Q: The target is AMP nucleosidase from Bacteroidales.

Target sequence: MTGKKALFFCAAASNIDPKYNQAAREAVRAACLCGYEIVSGGTIKGTMKVVSDTARECGAHVKGVLPRFMDGLEYPALDELVWTETMSARKEEMRAGISLAVALPGGIGTLDELAETCTLIRLHQIDAKMVIFNVGGFYDILEKLFDHYVETGMLDVPTRRKIIFVRTIEEFKAEL

Starting minibinder: GASPAQLEEVLRRLRNLVESFRRKRAERDRLGPDDAEAQRAADNGWEWILAYLDLVQDDIGSPEAQRRVAEILARA

Predicted complex (target, then binder):
Amino acid sequence: MTGKKALFFCAAASNIDPKYNQAAREAVRAACLCGYEIVSGGTIKGTMKVVSDTARECGAHVKGVLPRFMDGLEYPALDELVWTETMSARKEEMRAGISLAVALPGGIGTLDELAETCTLIRLHQIDAKMVIFNVGGFYDILEKLFDHYVETGMLDVPTRRKIIFVRTIEEFKAEL
Amino acid sequence: GASPAQLEEVLRRLRNLVESFRRKRAERDRLGPDDAEAQRAADNGWEWILAYLDLVQDDIGSPEAQRRVAEILARA
């Protein structure tokens, strides 16, 4: 086992464009084939279920991290289930030992998670790259914003290089 | 959309979280501002309410669901 862990951020919403869930399946399958353990928030909601289903189909190790109050909302076939007593502990446990974070299309909560991850990368608190899967242009505006931060001096080039926007499954696979 | 049964389960869990938060807040108030553990417990209780609302946002989108959620949160 290489010890590779990939943390996936994605939508909790169930009523989204099917192409986003298809991209989630392709991304997770690709990561699994490269030997990654799959880490997520571990619920049965939305794209998070798709992530876990796909990882199980591939035979990858699936870790979910949930706060105690979510008892009964966890994905049923996790290989590793960690309950936490605080949301802060949940975030810390999800990030533990990752080398890859993947942002799939999602809402404000996904944006929060990816932005925090980028901050931790900048502060050298995690040794990982952030891959943002820009399915069908979903993250075009975000990519422009990050480039603007670099142009204005608000984001350093070394950090920006660890934040990688990909548009296709082929580009995603190249980052594994 | 949530089915009526799914909405009722969501509201039940939300009520339980609000009541748990209220107990933690009452204990914080009883023990005073210098008890760091009681302060953290109350803060965590509120964070759990917010995390749950985010998780179930699709289930509570209707005007009726929003009104019922607001009534439950008003108890907090």
């Amino acid at each position: 086992m290489t010890g590779k862990k990939a943390l996936f951020f994605c939508a909790a919403a169930s009523n989204i464009d099917p192409k986003y869930n298809q991209a989630a399946r392709e991304a997770v399958r690709a990561a699994c084939l490269c030997g990654y353990e799959i880490v997520s928030g571990g619920t049965i909601k939305g794209t998070m279920k798709v992530v876990s289903d796909t990882a199980r189909e591939c035979g990858a190790h699936v870790k979910g991290v949930l706060p105690r109050f979510m008892d009964g909302l966890e994905y049923p076939a996790l290989d590793e289930l960690v309950w936490t007593e605080t949301m802060s502990a949940r975030k810390e446990e999800m990030r533990a030992g990752i080398s890859l974070a993947v942002a799939l299309p999602g809402g404000i909560g996904t944006l929060d998670e990816l932005a925090e991850t980028c901050t931790l990368i900048r502060l050298h608190q995690i040794d990982a790259k952030m891959v943002i899967f820009n399915v069908g242009g979903f993250y075009d505006i975000l990519e422009k914003l990050f480039d603007h931060y670099v142009e204005t001096g608000m984001l350093d080039v070394p950090t920006r290089r660890k934040i990688i926007f990909v548009r296709t499954i082929e580009e995603f696979k190249a980052e594994l | 959309g949530a089915s009526p049964a799914q909405l009722e389960e969501v509201l039940r869990r939300l009520r339980n979280l609000v009541e748990s938060f209220r107990r933690k807040r009452a204990e914080r108030d009883r023990l005073g501002p210098d008890d760091a553990e009681a302060q953290r417990a109350a803060d965590n209780g509120w964070e759990w309410i917010l995390a749950y609302l985010d998780l179930v946002q699709d289930d509570i989108g209707s005007p009726e669901a929003q009104r019922r959620v607001a009534e439950i949160l008003a108890r907090a």

A: All structures and binding outcomes here are computed predictions, and none has been measured.

Q: What does R13G do in the binder's first helix?

A: The mutant is far inferior by the score. Arg13 hydrogen-bonds to the backbone of the target's Asp71 and rests against Leu73. Glycine removes that side chain, may loosen the helix, and leaves no reliable placement for the binder.

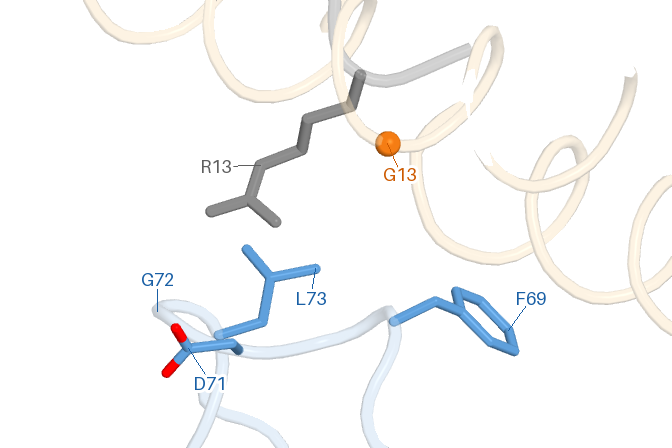
R13G near the target's Phe69, Asp71, Gly72 and Leu73, with the old side chain gray, the new one orange and target residues blue. These views use one predicted model apiece and draw its polar contacts as dashes; only those that persist from model to model count as bonds in the text.

Q: And D58N, in the second helix?

A: The modelled interaction gets much weaker. Asp58 touches the target's Ala13 and hydrogen-bonds to the Ser14 backbone. Asparagine is similar in size yet yields no dependable complex, suggesting that the negative charge matters.

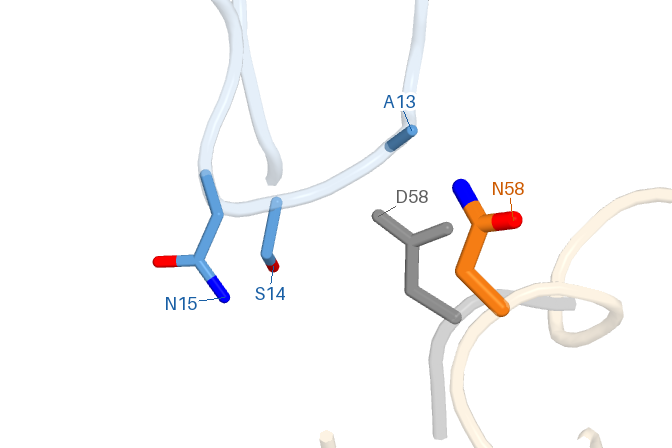
D58N beside the target's Ala13, Ser14 and Asn15.

Q: How does L55F fare, on the same helix?

A: The modelled interface improves, making this the baseline. Leu55 lies against the target's loop residues Thr43, Lys45 and Met70. Phenylalanine keeps these, reaches Ala12 and Leu73, and adds a backbone hydrogen bond with Lys45, which also gains a salt bridge to the binder's Asp58. The larger ring probably fills the space better.

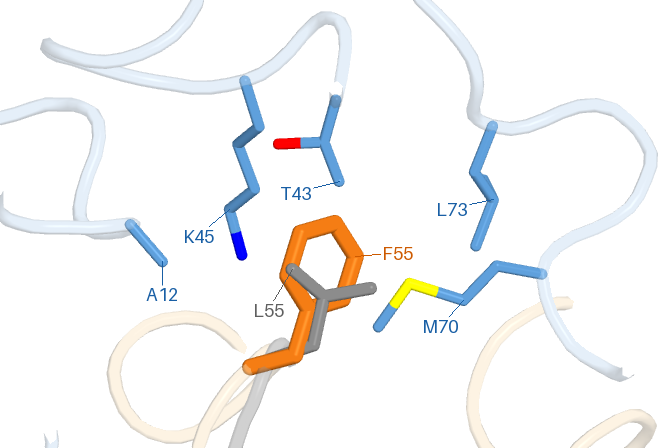
L55F among the target's Ala12, Thr43, Lys45, Met70 and Leu73.

Q: What about A51Y, one turn away?

A: It is superior by the score and joins Phe55 in the baseline. Alanine touches the target's Phe69 and Met87; tyrosine also reaches Met70 and Arg90, hydrogen-bonding to the latter. A ring with a polar tip seems suited to this greasy patch edged by a charge. The binder's Asn44 also gains a hydrogen bond to the Met87 backbone, and its Trp48 meets Thr86.

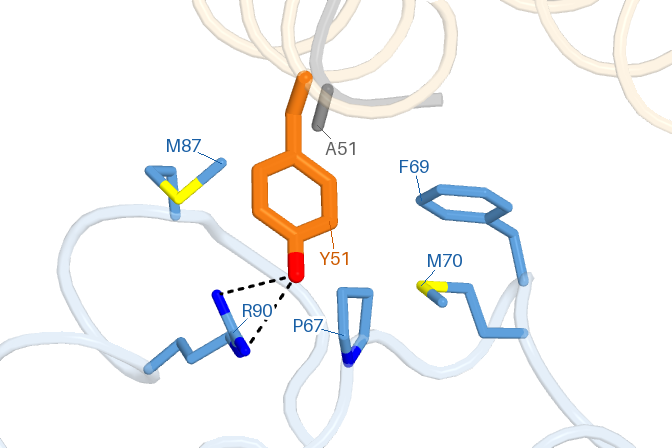
A51Y with the target's Phe69, Met70, Met87 and Arg90.

Q: What happens with D58L?

A: The modelled interface deteriorates sharply. Leucine still touches the target's Ala13 but loses the hydrogen bond to Ser14 and the salt bridge to Lys45. Like the asparagine mutant, it points to a need for the carboxylate.

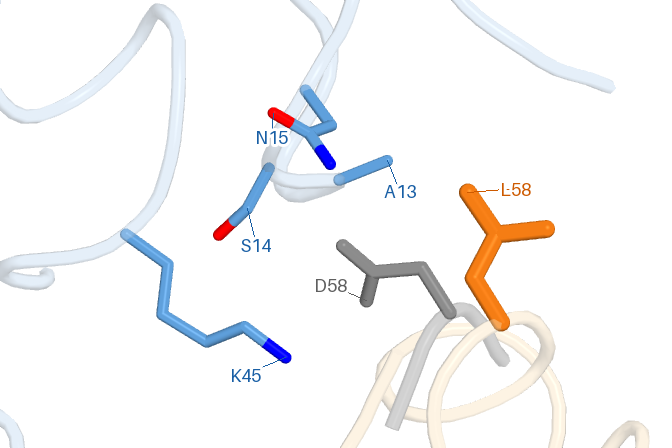
D58L near the target's Ala13, Ser14 and Lys45.

Q: And L17T, in the first helix?

A: By the score, it is greatly inferior. Leu17 sits against the target's Phe69, which the shorter, more polar threonine only grazes. Lost hydrophobic contact is a likely cause.

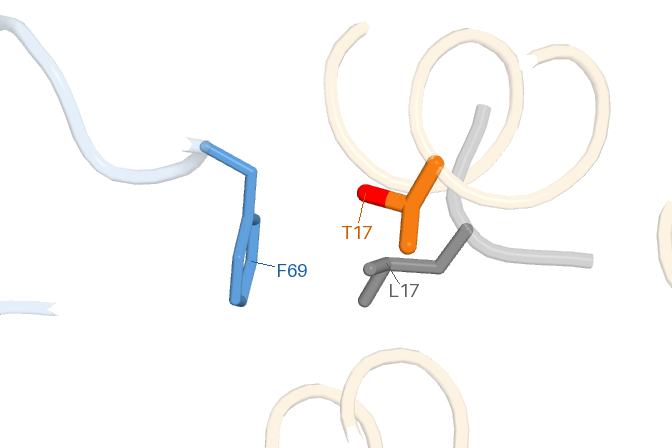
L17T beside the target's Phe69.

Q: Where does F55P lead?

A: To a far weaker modelled interaction, with no trustworthy bound arrangement. Proline removes the ring that lies against the target's Ala12, Thr43, Lys45 and Met70, and probably distorts the second helix too.

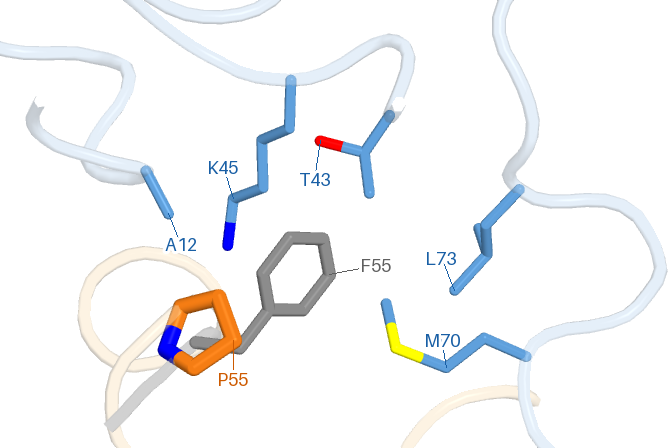
F55P laid onto the earlier design's pose, with the target's Ala12, Thr43, Lys45, Met70 and Leu73.

Q: How does R13I compare with the baseline?

A: It is about level by the score, so Arg13 stays. Isoleucine gives up the target's Asp71 and Leu73 but leans on Phe69 instead. Given the glycine result, a substantial side chain may matter more here than arginine's particular hydrogen bond.

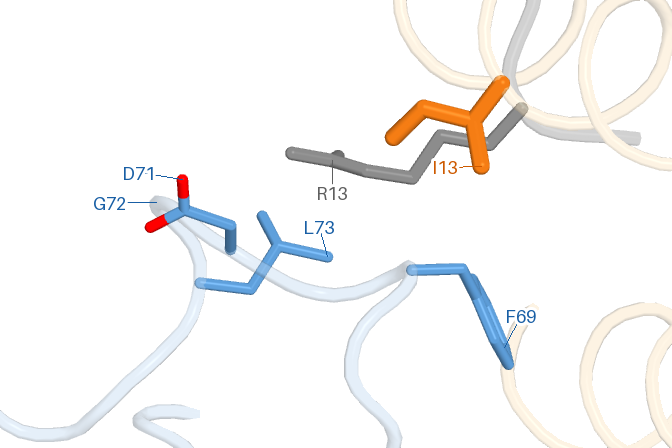
R13I near the target's Phe69, Asp71 and Leu73.

Q: What does Y51R do?

A: The modelled interface deteriorates badly, and the binder's position becomes uncertain. Tyrosine's fit against the target's Phe69, Met70 and Met87 is given up, and a positive charge near the target's Arg90 may be repelled.

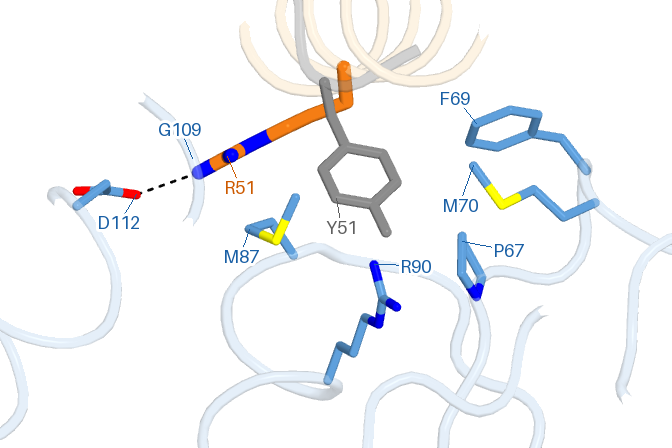
Y51R with the target's Phe69, Met70, Met87 and Arg90.

Q: And L17F?

A: This mutant is much inferior by the score. Leucine's contact with the target's Phe69 gives way to no convincing complex. Phenylalanine is also hydrophobic, so size or shape presumably matters as well.

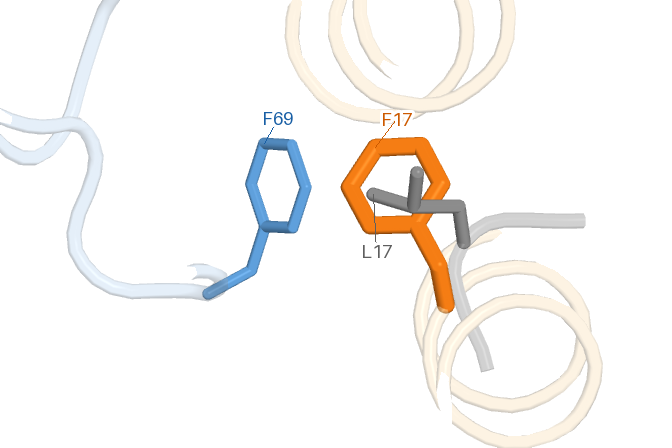
L17F next to the target's Phe69.

Q: What about L17K?

A: The modelled interaction weakens greatly, again without a reliable placement. Lysine brings a charge to where leucine meets the target's Phe69. Together, the substitutions suggest that this spot needs a nonpolar side chain of leucine's proportions.

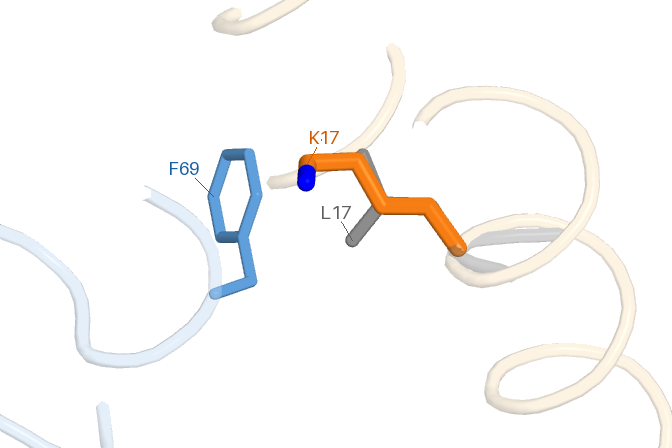
L17K laid onto the earlier design's pose, beside the target's Phe69.

Q: How does E47W turn out, in the second helix?

A: It is inferior by the score. Glu47 only brushes the target's Met87, and tryptophan finds no consistent partner. So small a contact change does not explain the decline.

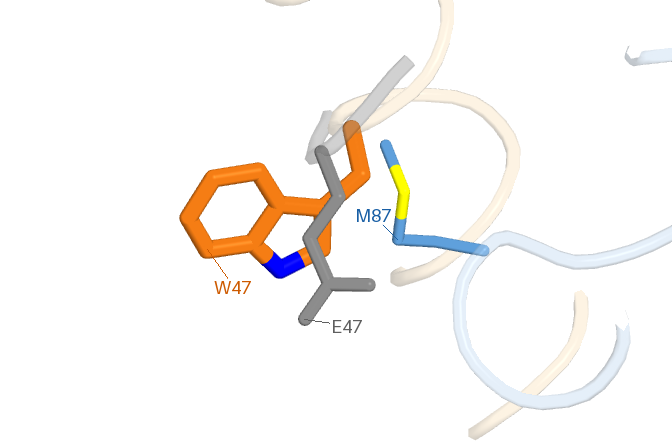
E47W near the target's Met87.

Q: And V56G?

A: The modelled interface deteriorates markedly. Valine and glycine both just skim the target's Lys45, and the binder's Arg13 even gains a hydrogen bond to the Phe69 backbone. The contacts don't account for the loss; glycine may destabilize the helix.

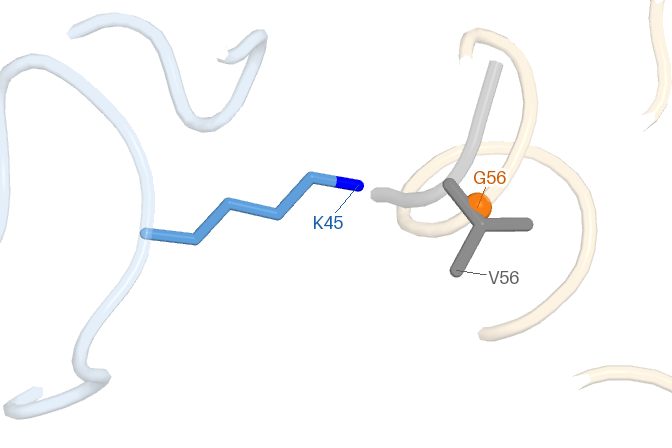
V56G near the target's Lys45.

Q: What comes of Y51E?

A: A much weaker modelled interaction. Glutamate forms a salt bridge with the target's Arg90 and still touches Met87, but loses Phe69 and Met70. Although the binder's Arg13 gains a hydrogen bond to the Phe69 backbone, these polar links apparently cannot replace the ring.

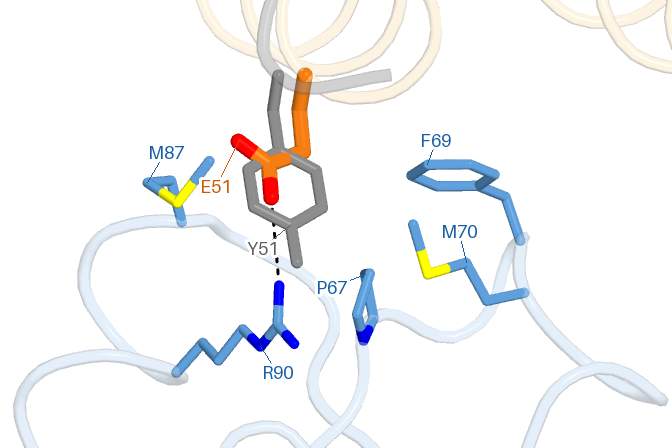
Y51E among the target's Phe69, Met70, Met87 and Arg90.

Q: What is the effect of N44K, earlier in that helix?

A: The score rates it far inferior. Lysine keeps asparagine's contact with the target's Thr86 but loses the hydrogen bond to the Met87 backbone. The short amide probably suits that backbone better than a long, charged chain.

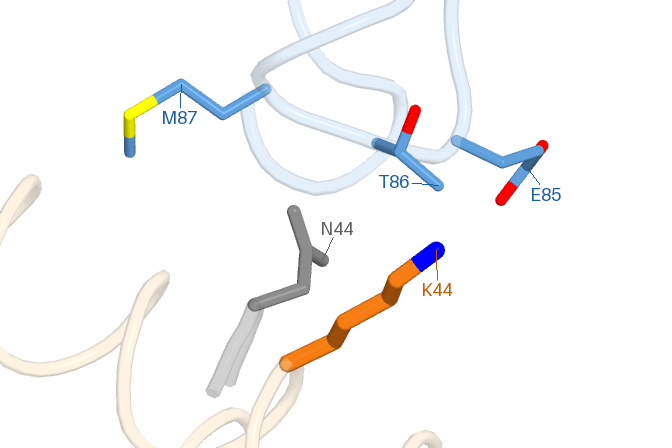
N44K beside the target's Glu85, Thr86 and Met87.

Q: And E47D?

A: The modelled interaction is essentially unchanged, and Glu47 stays. Either acid makes only glancing contact with the target's Met87, so chain length seems to matter little in this baseline.

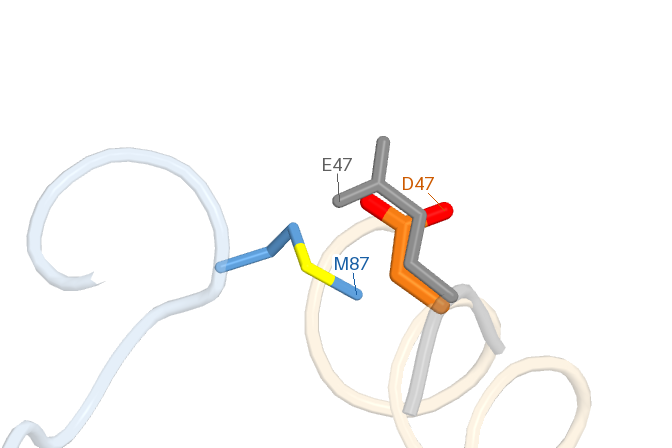
E47D near the target's Met87.

Q: How does W48E do?

A: The modelled interface improves, and the change enters the baseline. Trp48 spreads across the target's Pro67, Phe69, Glu85, Thr86 and Met87, while glutamate keeps only Phe69 and Met87. Elsewhere on the binder, Glu47 gains a salt bridge to the target's Lys91, Tyr52 reaches Met70, and Arg13 hydrogen-bonds to the Phe69 backbone. Removing the bulky ring may let its neighbours settle closer.

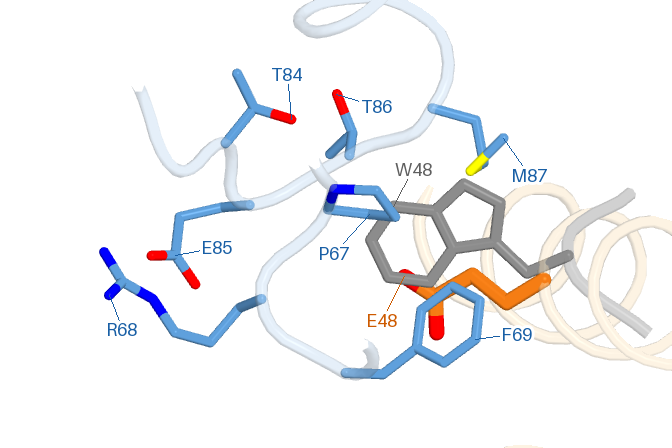
W48E with the target's Pro67, Phe69, Glu85, Thr86 and Met87.

Q: What about V56A?

A: The score hardly moves, so Val56 remains. Alanine, like valine, is only marginally in contact with the target's Lys45. Since alanine favors helices and glycine does not, this fits a structural role for the position.

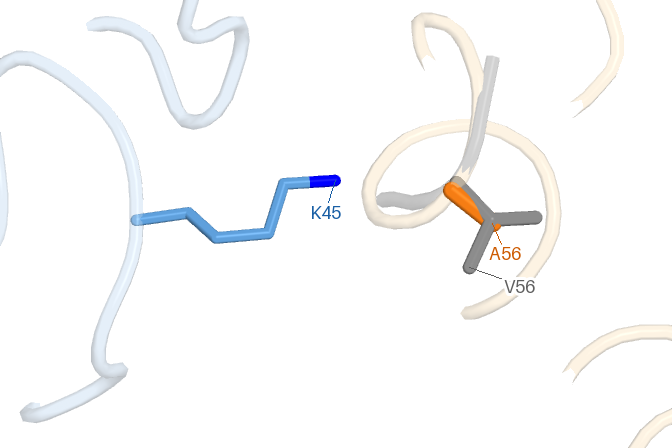
V56A near the target's Lys45.

Q: Which design is best overall?

A: The one carrying L55F, A51Y and W48E. It is far superior to the start by the score, and its interface is predicted with confidence.

Final sequence: GASPAQLEEVLRRLRNLVESFRRKRAERDRLGPDDAEAQRAADNGWEEILYYLDFVQDDIGSPEAQRRVAEILARA

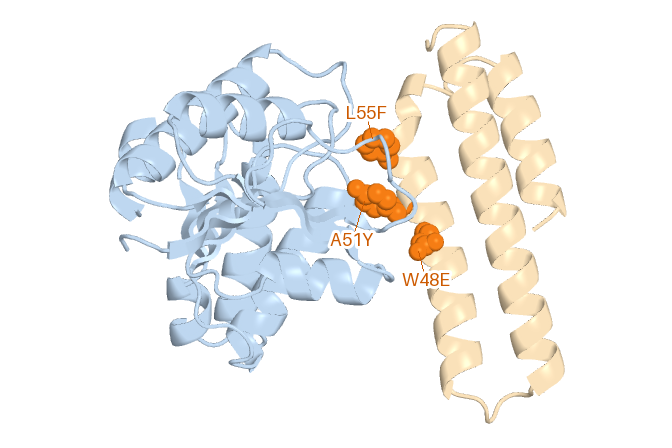
The whole final complex, with the target pale blue, the binder pale orange and side chains that differ from the start as orange spheres.

Q: What does this target want from a binder?

A: The predictions favor a hydrophobic centre over the target's Phe69, Met70 and Met87. On the binder, that means phenylalanine at 55, tyrosine at 51 with its hydrogen bond to the target's Arg90, and leucine at 17, with Tyr52 alongside. Position 48 does better with glutamate than with bulky tryptophan.

Around this centre, they favor the binder's Asp58 facing the target's Ser14 and Lys45, and its Asn44 bonding to the Met87 backbone. The binder's Glu47 and Asp59 pair with the target's Lys91 and Lys45, though Asp59 is untested. Position 13 accepts arginine or isoleucine, and position 56 valine or alanine.

The predictions argue against glycine or proline at the helical positions tried, charged residues at 17 or 51, a smaller polar or larger aromatic residue at 17, lysine at 44, tryptophan at 47, and removing the charge at 58.